# Side-chain swaps in a minibinder for a DUF4440 protein

The target was a bacterial DUF4440 domain-containing protein.

Target sequence: MGLKDGVNAAWDKALSPLFEEFSTEVQVQSVDKAATTVDPLYDEPVAEKVFTDPVMVHARVKLKKERLVLPGGEDIEIDGKVTVRSDELDAKGIALDIGSRVIFQSERYTVVHRETRAQVGEKFLLVRVAVVRETA

Starting binder: SKKDIQALLDVMFEIIFYTPIFKPYYKELMRIYKEFEKRKPNGEILVKVFEDPTKVFEKWLKDNPGASQRSKEIGVALKESAENLKKLVEANQ

Predicted starting complex, target first:
Amino acid sequence: MGLKDGVNAAWDKALSPLFEEFSTEVQVQSVDKAATTVDPLYDEPVAEKVFTDPVMVHARVKLKKERLVLPGGEDIEIDGKVTVRSDELDAKGIALDIGSRVIFQSERYTVVHRETRAQVGEKFLLVRVAVVRETA
Amino acid sequence: SKKDIQALLDVMFEIIFYTPIFKPYYKELMRIYKEFEKRKPNGEILVKVFEDPTKVFEKWLKDNPGASQRSKEIGVALKESAENLKKLVEANQ
């Protein structure tokens, strides 16, 4: 058994369950591109986005207003970060991408930045997203 | 092989920061991580980063007998995983 296989076994048997046991539950909705009508010239919705049905996932939520510097040098103000396991997203068939919605404690948040975390070989075990609270 | 040890350290640091019972241990772990971020990983660092948080979790379970059955099973799995990874690191020296 190689060390990489040992790390994957430790993830499956211990670390992933540890993440889950001390996580909180959030709901995730992705943009349903097939149901969302877009302006073909500007690639923008002509009506409100249509979201998929909510899917419950285990997440770590840290709500804190901060400025985030994007790779292009642009600054954005975010209301927090949400971390989820990549394999849970895959198993539940839900995307957590820019434009997705996270619902936590009855508040809606929009994902504005996404990164993958905890690389083992070519595999990323965690997805971390920056979110901004939606205003009605 | 050395990249595999680094990947394990990265996974452990990510998981530790999402588990609140390790919060008293954060400063020591961050010091260890920063000290070895630019160096080749070694088995001694693996022991501190994996075994020490495992012992902290076991102590938490002892101090919290009302902890869920799943938390108790996680403690066993952490201990077994630490032993297995230590053997694998030693076998690759």

All structures and outcomes described here were computed, and none was measured by experiment.

## I5V, A7S, T19N and F50Y

In the starting binder, the initial reference, Ile5, Ala7, Thr19 and Phe50 touched target Leu3, Val120, Phe22 and Ala10, respectively. Swapping them together put the candidate far behind in the prediction. No reliable pose emerged, perhaps because each swap trimmed a nonpolar contact or made it more polar.

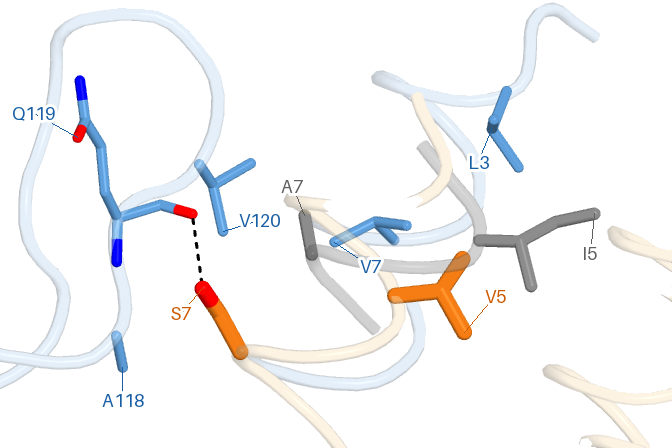
A7S and I5V near target Leu3, Val7 and Val120, with old side chains gray, new ones orange and target residues blue. The close-ups each come from a single predicted structure, whose polar contacts are dashed; the text follows the consensus of the predictions, so the two can differ.

## M12F, S71N, L88W and N92I

Binder Met12 lay against target Leu15, Ser71 hydrogen-bonded to Glu21, and Leu88 met Met1 and Leu3; Asn92 had no lasting partner. Predicted affinity was much lower. The binder's placement was uncertain, leaving no contacts to explain the loss.

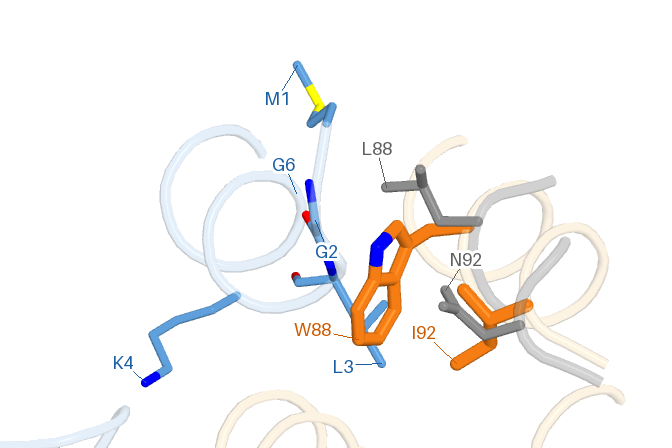
L88W and N92I, overlaid on the reference pose, near target Met1, Leu3 and Gly6.

## M12N, S81A and L85A

Binder Met12 covered target Leu15, while in helix 4 Ser81 met Ala10 and Leu85 met Gly6 and Val7. This candidate came out far behind in the prediction. Asn12 and Ala85 lost steady contact, and Ala81 only grazed Ala10, suggesting that polar or shortened side chains left this nonpolar surface poorly covered.

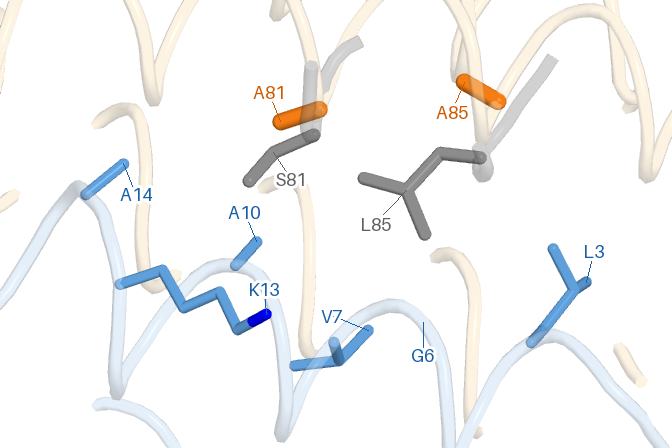
L85A and S81A beside target Gly6, Val7 and Ala10.

## A7L, Y18M, L78A and L88F

Binder Ala7 had touched target Val120, and Tyr18 touched Arg60; Leu78 spanned Ala14 and Leu18, and Leu88 spanned Met1 and Leu3. The swaps brought a large fall in predicted affinity. No dependable pose formed, though shortening Leu78 plausibly left a cavity.

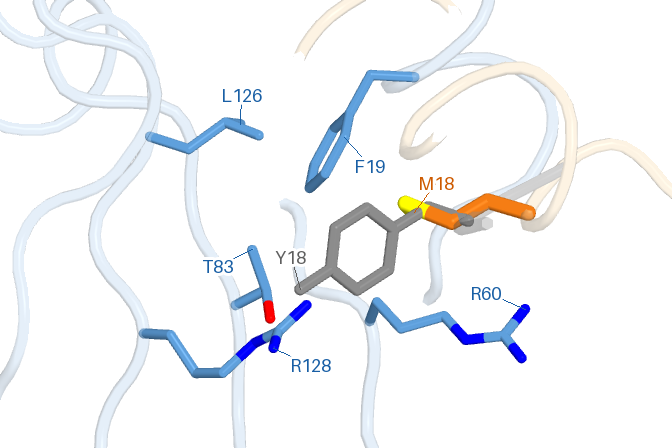
Y18M near target Arg60, Thr83 and Arg128.

## D4E, A77P, N84Q and V89A

Binder Asp4 rested on target Lys4, and Ala77 on Ala14. Asn84 brushed Met1 and Gly6, and Val89 brushed Leu3. The prediction placed the candidate behind the reference.

Glu4 added target Leu3, Pro77 shifted to Lys13, Gln84 met Met1, and Ala89 lost contact. Binder Ile15 also left target Leu15. Proline lacks a backbone amide hydrogen and may have distorted helix 4.

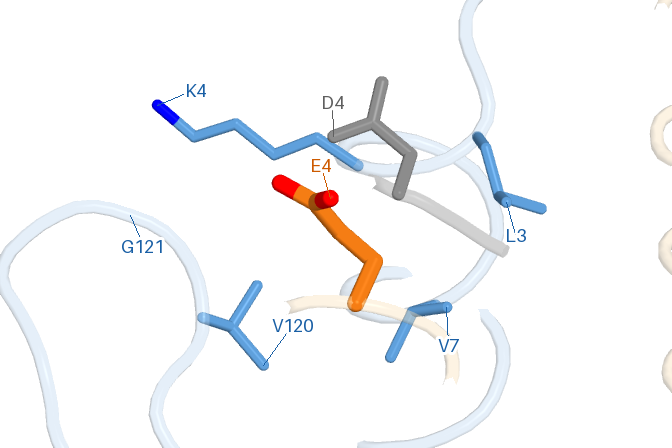
D4E among target Leu3, Lys4 and Val7.

## A7Q, L88Y and N92T

Binder Ala7 adjoined target Val120, Leu88 covered Met1 and Leu3, and Asn92 was unengaged. Predicted affinity was lower after these swaps.

Gln7 added target Gln119, and Thr92 stayed free. Tyr88 traded leucine's partners for Gly6, while binder Leu85 lost target Val7. Poorer nonpolar packing may have outweighed gains elsewhere, including a backbone hydrogen bond from binder Tyr18 to target Arg60.

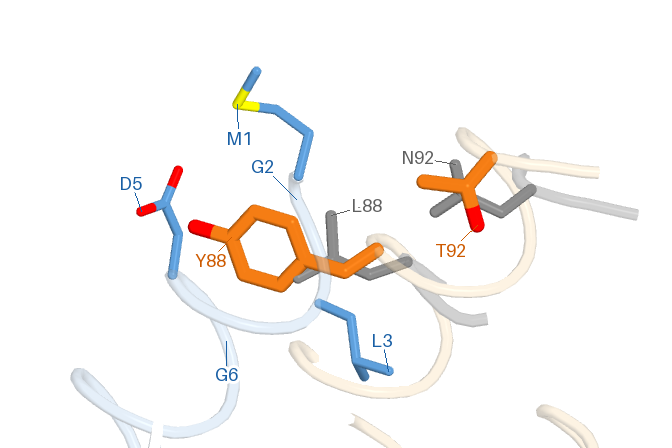
L88Y and N92T near target Met1, Leu3 and Gly6.

## E14Q, Y18M and L85A

Binder Glu14 formed salt bridges with target Arg117 and Arg128, Tyr18 leaned on Arg60, and Leu85 covered Gly6 and Val7. The candidate trailed by a wide margin in the prediction.

Neutral Gln14 touched target Arg117 and Leu126 but could not form salt bridges. Met18 reached Arg60 and Thr83, while Ala85 again lost contact. The missing charge and the missing leucine were both plausible causes.

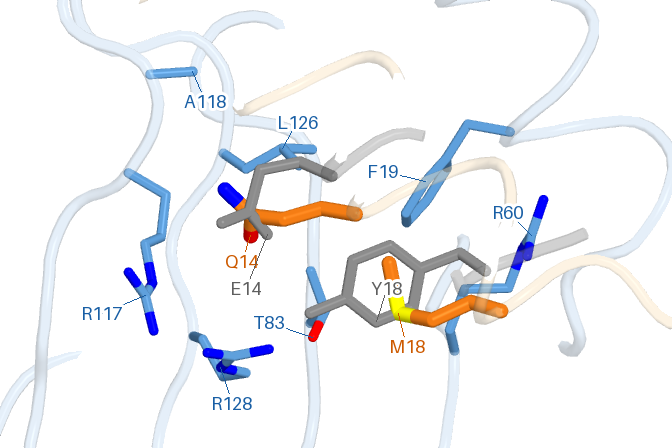
E14Q and Y18M near target Arg60, Arg117 and Arg128.

## E14H, L78I and N92F

Binder Glu14 paired with target Arg117 and Arg128, Leu78 contacted Ala14 and Leu18, and Asn92 had no steady partner. Predicted affinity dropped steeply. The pose was unresolved, but histidine, like glutamine, lacks the negative charge that probably suited the arginines.

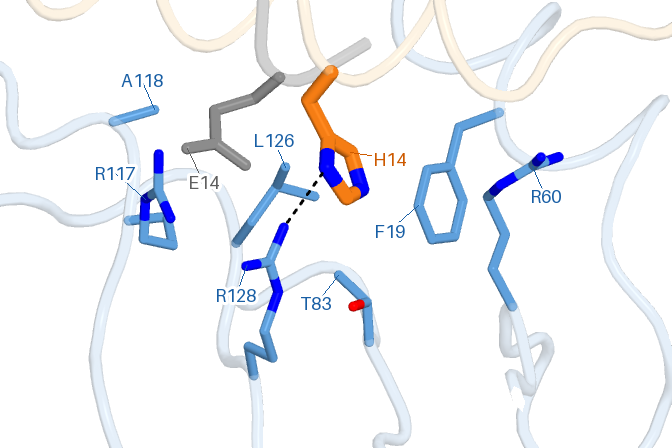
E14H near target Arg117, Leu126 and Arg128.

## Y18E, A77S and E83K

Binder Tyr18 lay against target Arg60 and Ala77 against Ala14, whereas Glu83 made no lasting contact. The candidate came out about level in the prediction, so the reference stayed.

Glu18 formed a salt bridge with target Lys62. Ser77 kept Ala14 and hydrogen-bonded to the Lys13 backbone, and Lys83 remained free. These polar gains may merely have offset the lost aromatic contact.

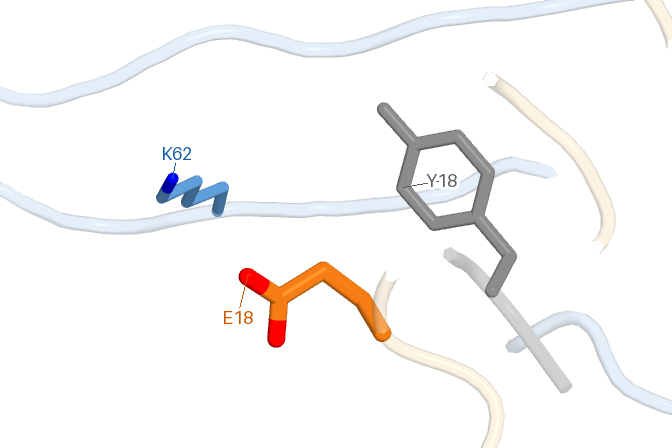
Y18E near target Lys62, with the old binder overlaid on the new pose.

## V11W, Y18G and F22Y

Binder Val11 fitted against target Trp11 and Leu15, Tyr18 against Arg60, and Phe22 against Leu18. The prediction put this combination far behind. It yielded no trustworthy pose; tryptophan may have crowded valine's site, and glycine may have loosened helix 1.

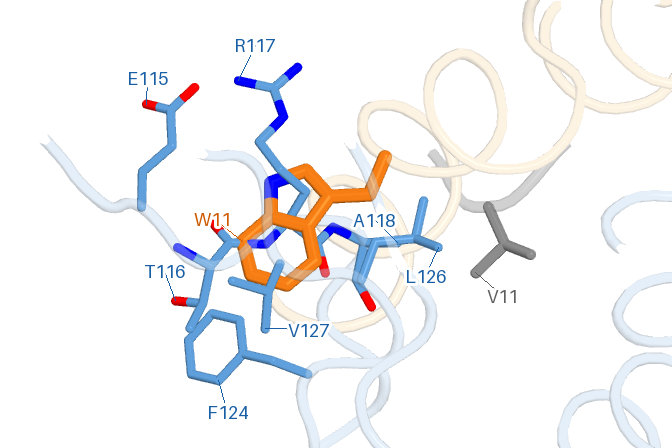
V11W, overlaid on the reference pose, near target Arg117, Ala118 and Leu126.

## D4Y, I74Y and A77V

Binder Asp4 met target Lys4, Ile74 nestled among Pro17, Leu18 and Glu21, and Ala77 faced Ala14. Much lower predicted affinity followed. The complex could not be placed reliably, and with every swap adding bulk, crowding was one possible reason.

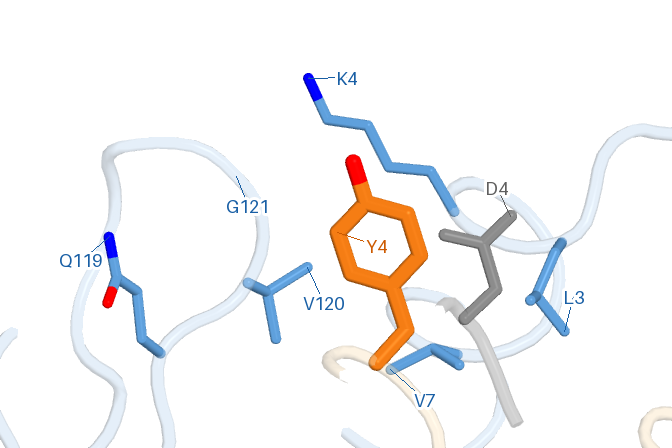
D4Y near target Lys4, Val7 and Val120.

## S71E, L78K, S81E and L88M

Along binder helix 4, Ser71 hydrogen-bonded to target Glu21, Leu78 met Ala14 and Leu18, Ser81 met Ala10, and Leu88 met Met1 and Leu3. The candidate fell far behind in the prediction. No credible pose remained. Glu71 may have repelled target Glu21, and Lys78 and Glu81 would have brought charges against nonpolar residues.

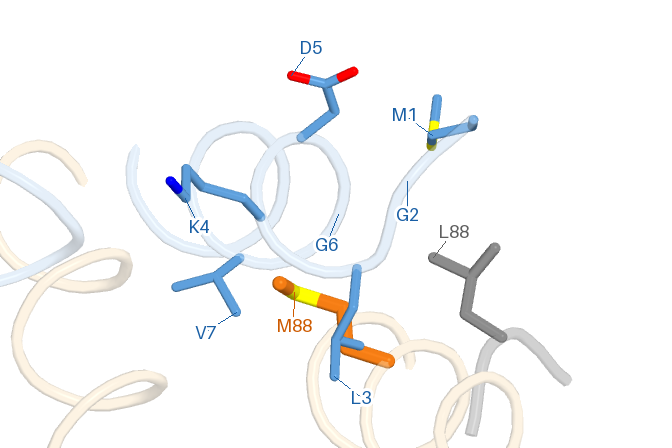
L88M, overlaid on the reference pose, near target Met1, Leu3 and Gly6.

## M12F, Y18E and N84L

Binder Met12 touched target Leu15, Tyr18 touched Arg60, and Asn84 skimmed Met1 and Gly6. This candidate came out ahead in the prediction and became the reference, carrying all three swaps forward.

Phe12 spanned target Leu15 and Leu18, and Leu84 settled against Met1. Glu18 made a salt bridge with Arg128 and a backbone hydrogen bond to Arg60. Binder Asp4 moved from target Lys4 to Val7, Val120 and the Gly121 backbone. Broader nonpolar coverage and charge pairing probably helped, but M12F and Y18E had each appeared before in candidates that made no gain, so no single swap could be credited.

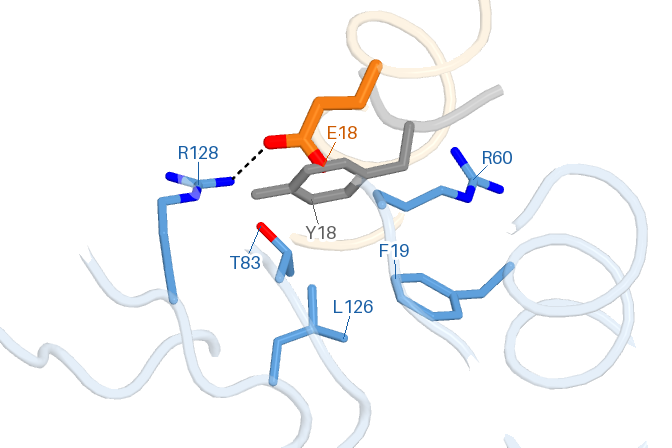
Y18E near target Arg60, Leu126 and Arg128.

## L8N, W60F, R70K and L88M

In the new reference, binder Leu8 contacted target Val7, Trp11 and Leu15, and Trp60 contacted Phe22. Arg70 formed a salt bridge with Glu20, and Leu88 touched Met1. Predicted affinity was far lower.

Asn8 hydrogen-bonded to target Asn8 but abandoned Val7 and Leu15, and Phe60 lost Phe22. Lys70 kept the salt bridge, and Met88 added Leu3 and Gly6. The new hydrogen bond apparently could not make up for the lost hydrophobic packing.

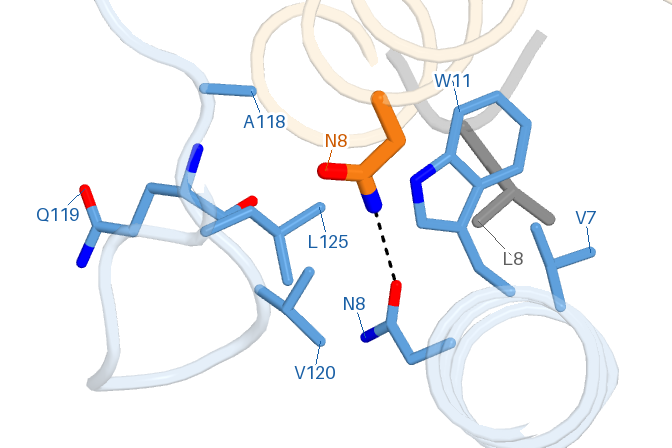
L8N beside target Val7, Asn8 and Trp11.

## K2V, I5L, I21A and A77D

Binder Lys2 had no steady partner, Ile5 touched target Leu3 and Val7, Ile21 touched Phe22, and Ala77 touched Ala14. Predicted affinity was higher, and the candidate became the reference with all four swaps.

Val2 grazed target Leu3, Leu5 kept Val7, and Ala21 lost contact. Asp77 lay against Lys13 and Ala14, where its charge may have complemented the lysine, although no salt bridge appeared between them. Binder Glu18 gained one with target Arg60, and Asp4 regained Lys4. Favorable electrostatics could have outweighed the lost packing, but the contributions were not separable.

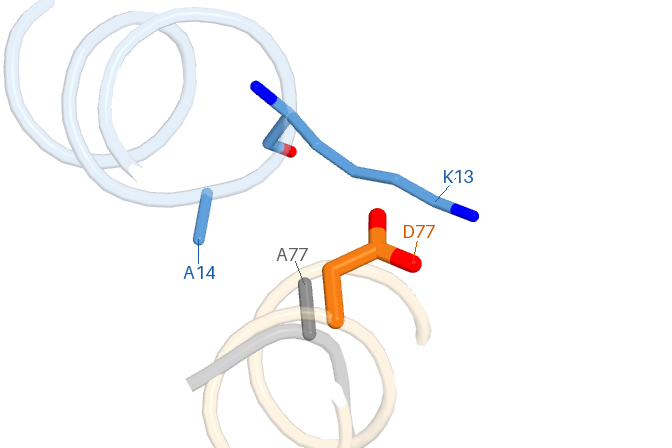
A77D beside target Lys13 and Ala14.

## V11L, W60V, S71H and V89M

Binder Val11 now adjoined target Leu126, Trp60 rested on Phe22, Ser71 hydrogen-bonded to Glu21, and Val89 skimmed Leu3. In the prediction, the candidate finished far behind.

Leu11 reached more of the target, including Trp11 and Ala118, His71 kept the hydrogen bond, and Met89 met Leu3. However, Val60 and binder Phe22 both lost target Phe22, and Glu18 lost its salt bridge to Arg60. The larger side chains may have shifted the binder at the expense of these contacts.

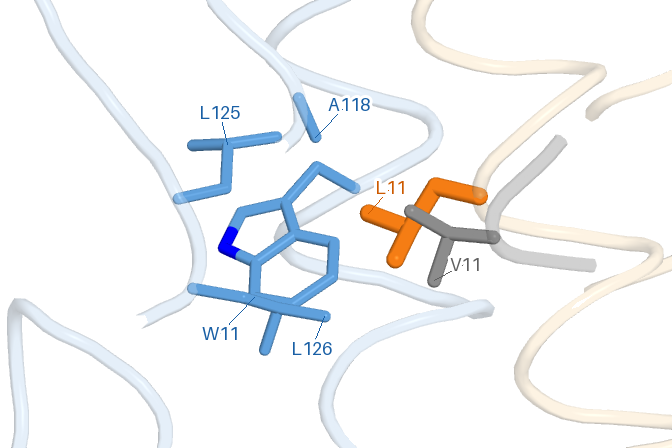
V11L among target Trp11, Ala118, Leu125 and Leu126.

## F12M, F50S, S81V and L84A

Binder Phe12 covered target Leu15 and Leu18, Phe50 brushed Leu15, Ser81 met Ala10, and Leu84 met Met1. The swaps lowered predicted affinity sharply. No convincing pose emerged; shrinking residues 12, 50 and 84 may have weakened both the interface and the binder's core.

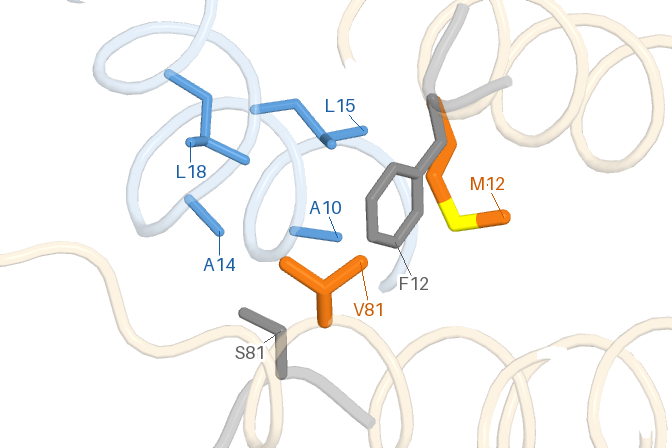
F12M and S81V near target Ala10, Ala14, Leu15 and Leu18.

## What the predictions favor

The best design combined K2V, I5L, M12F, Y18E, I21A, A77D and N84L. It came out far ahead of the start in the prediction, with a confidently modelled interface.

Final binder: SVKDLQALLDVFFEIIFETPAFKPYYKELMRIYKEFEKRKPNGEILVKVFEDPTKVFEKWLKDNPGASQRSKEIGVDLKESAELLKKLVEANQ

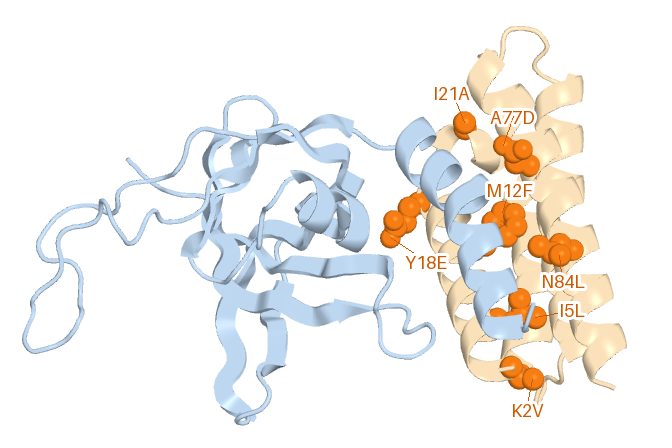
The final complex, with the target pale blue, the binder pale orange and the changed side chains as orange spheres.

The predictions favor hydrophobic coverage of the target's helical surface from Met1 to Phe22. Binder Leu8, Phe12 and Ile15 supply it from helix 1, and Ile74, Leu78, Leu84, Leu85 and Leu88 from helix 4. Aromatic residues at binder positions 22, 57 and 60 meet target Phe22, while compact side chains appear to suit positions 7, 11 and 81.

Around that surface, the predictions favor matched polar groups: binder Glu14 with target Arg117 and Arg128, Glu18 with Arg60, Asp77 and Glu80 near Lys13, Arg70 with Glu20, and Ser68 and Ser71 with Glu21.

Because swaps always came in groups, the cautions are inferences. The predictions argue against removing the charge of binder Glu14, shrinking Trp60 or Leu85, replacing Leu78, putting polar side chains at 8 or 12, enlarging 11 or 71, and introducing proline into helix 4.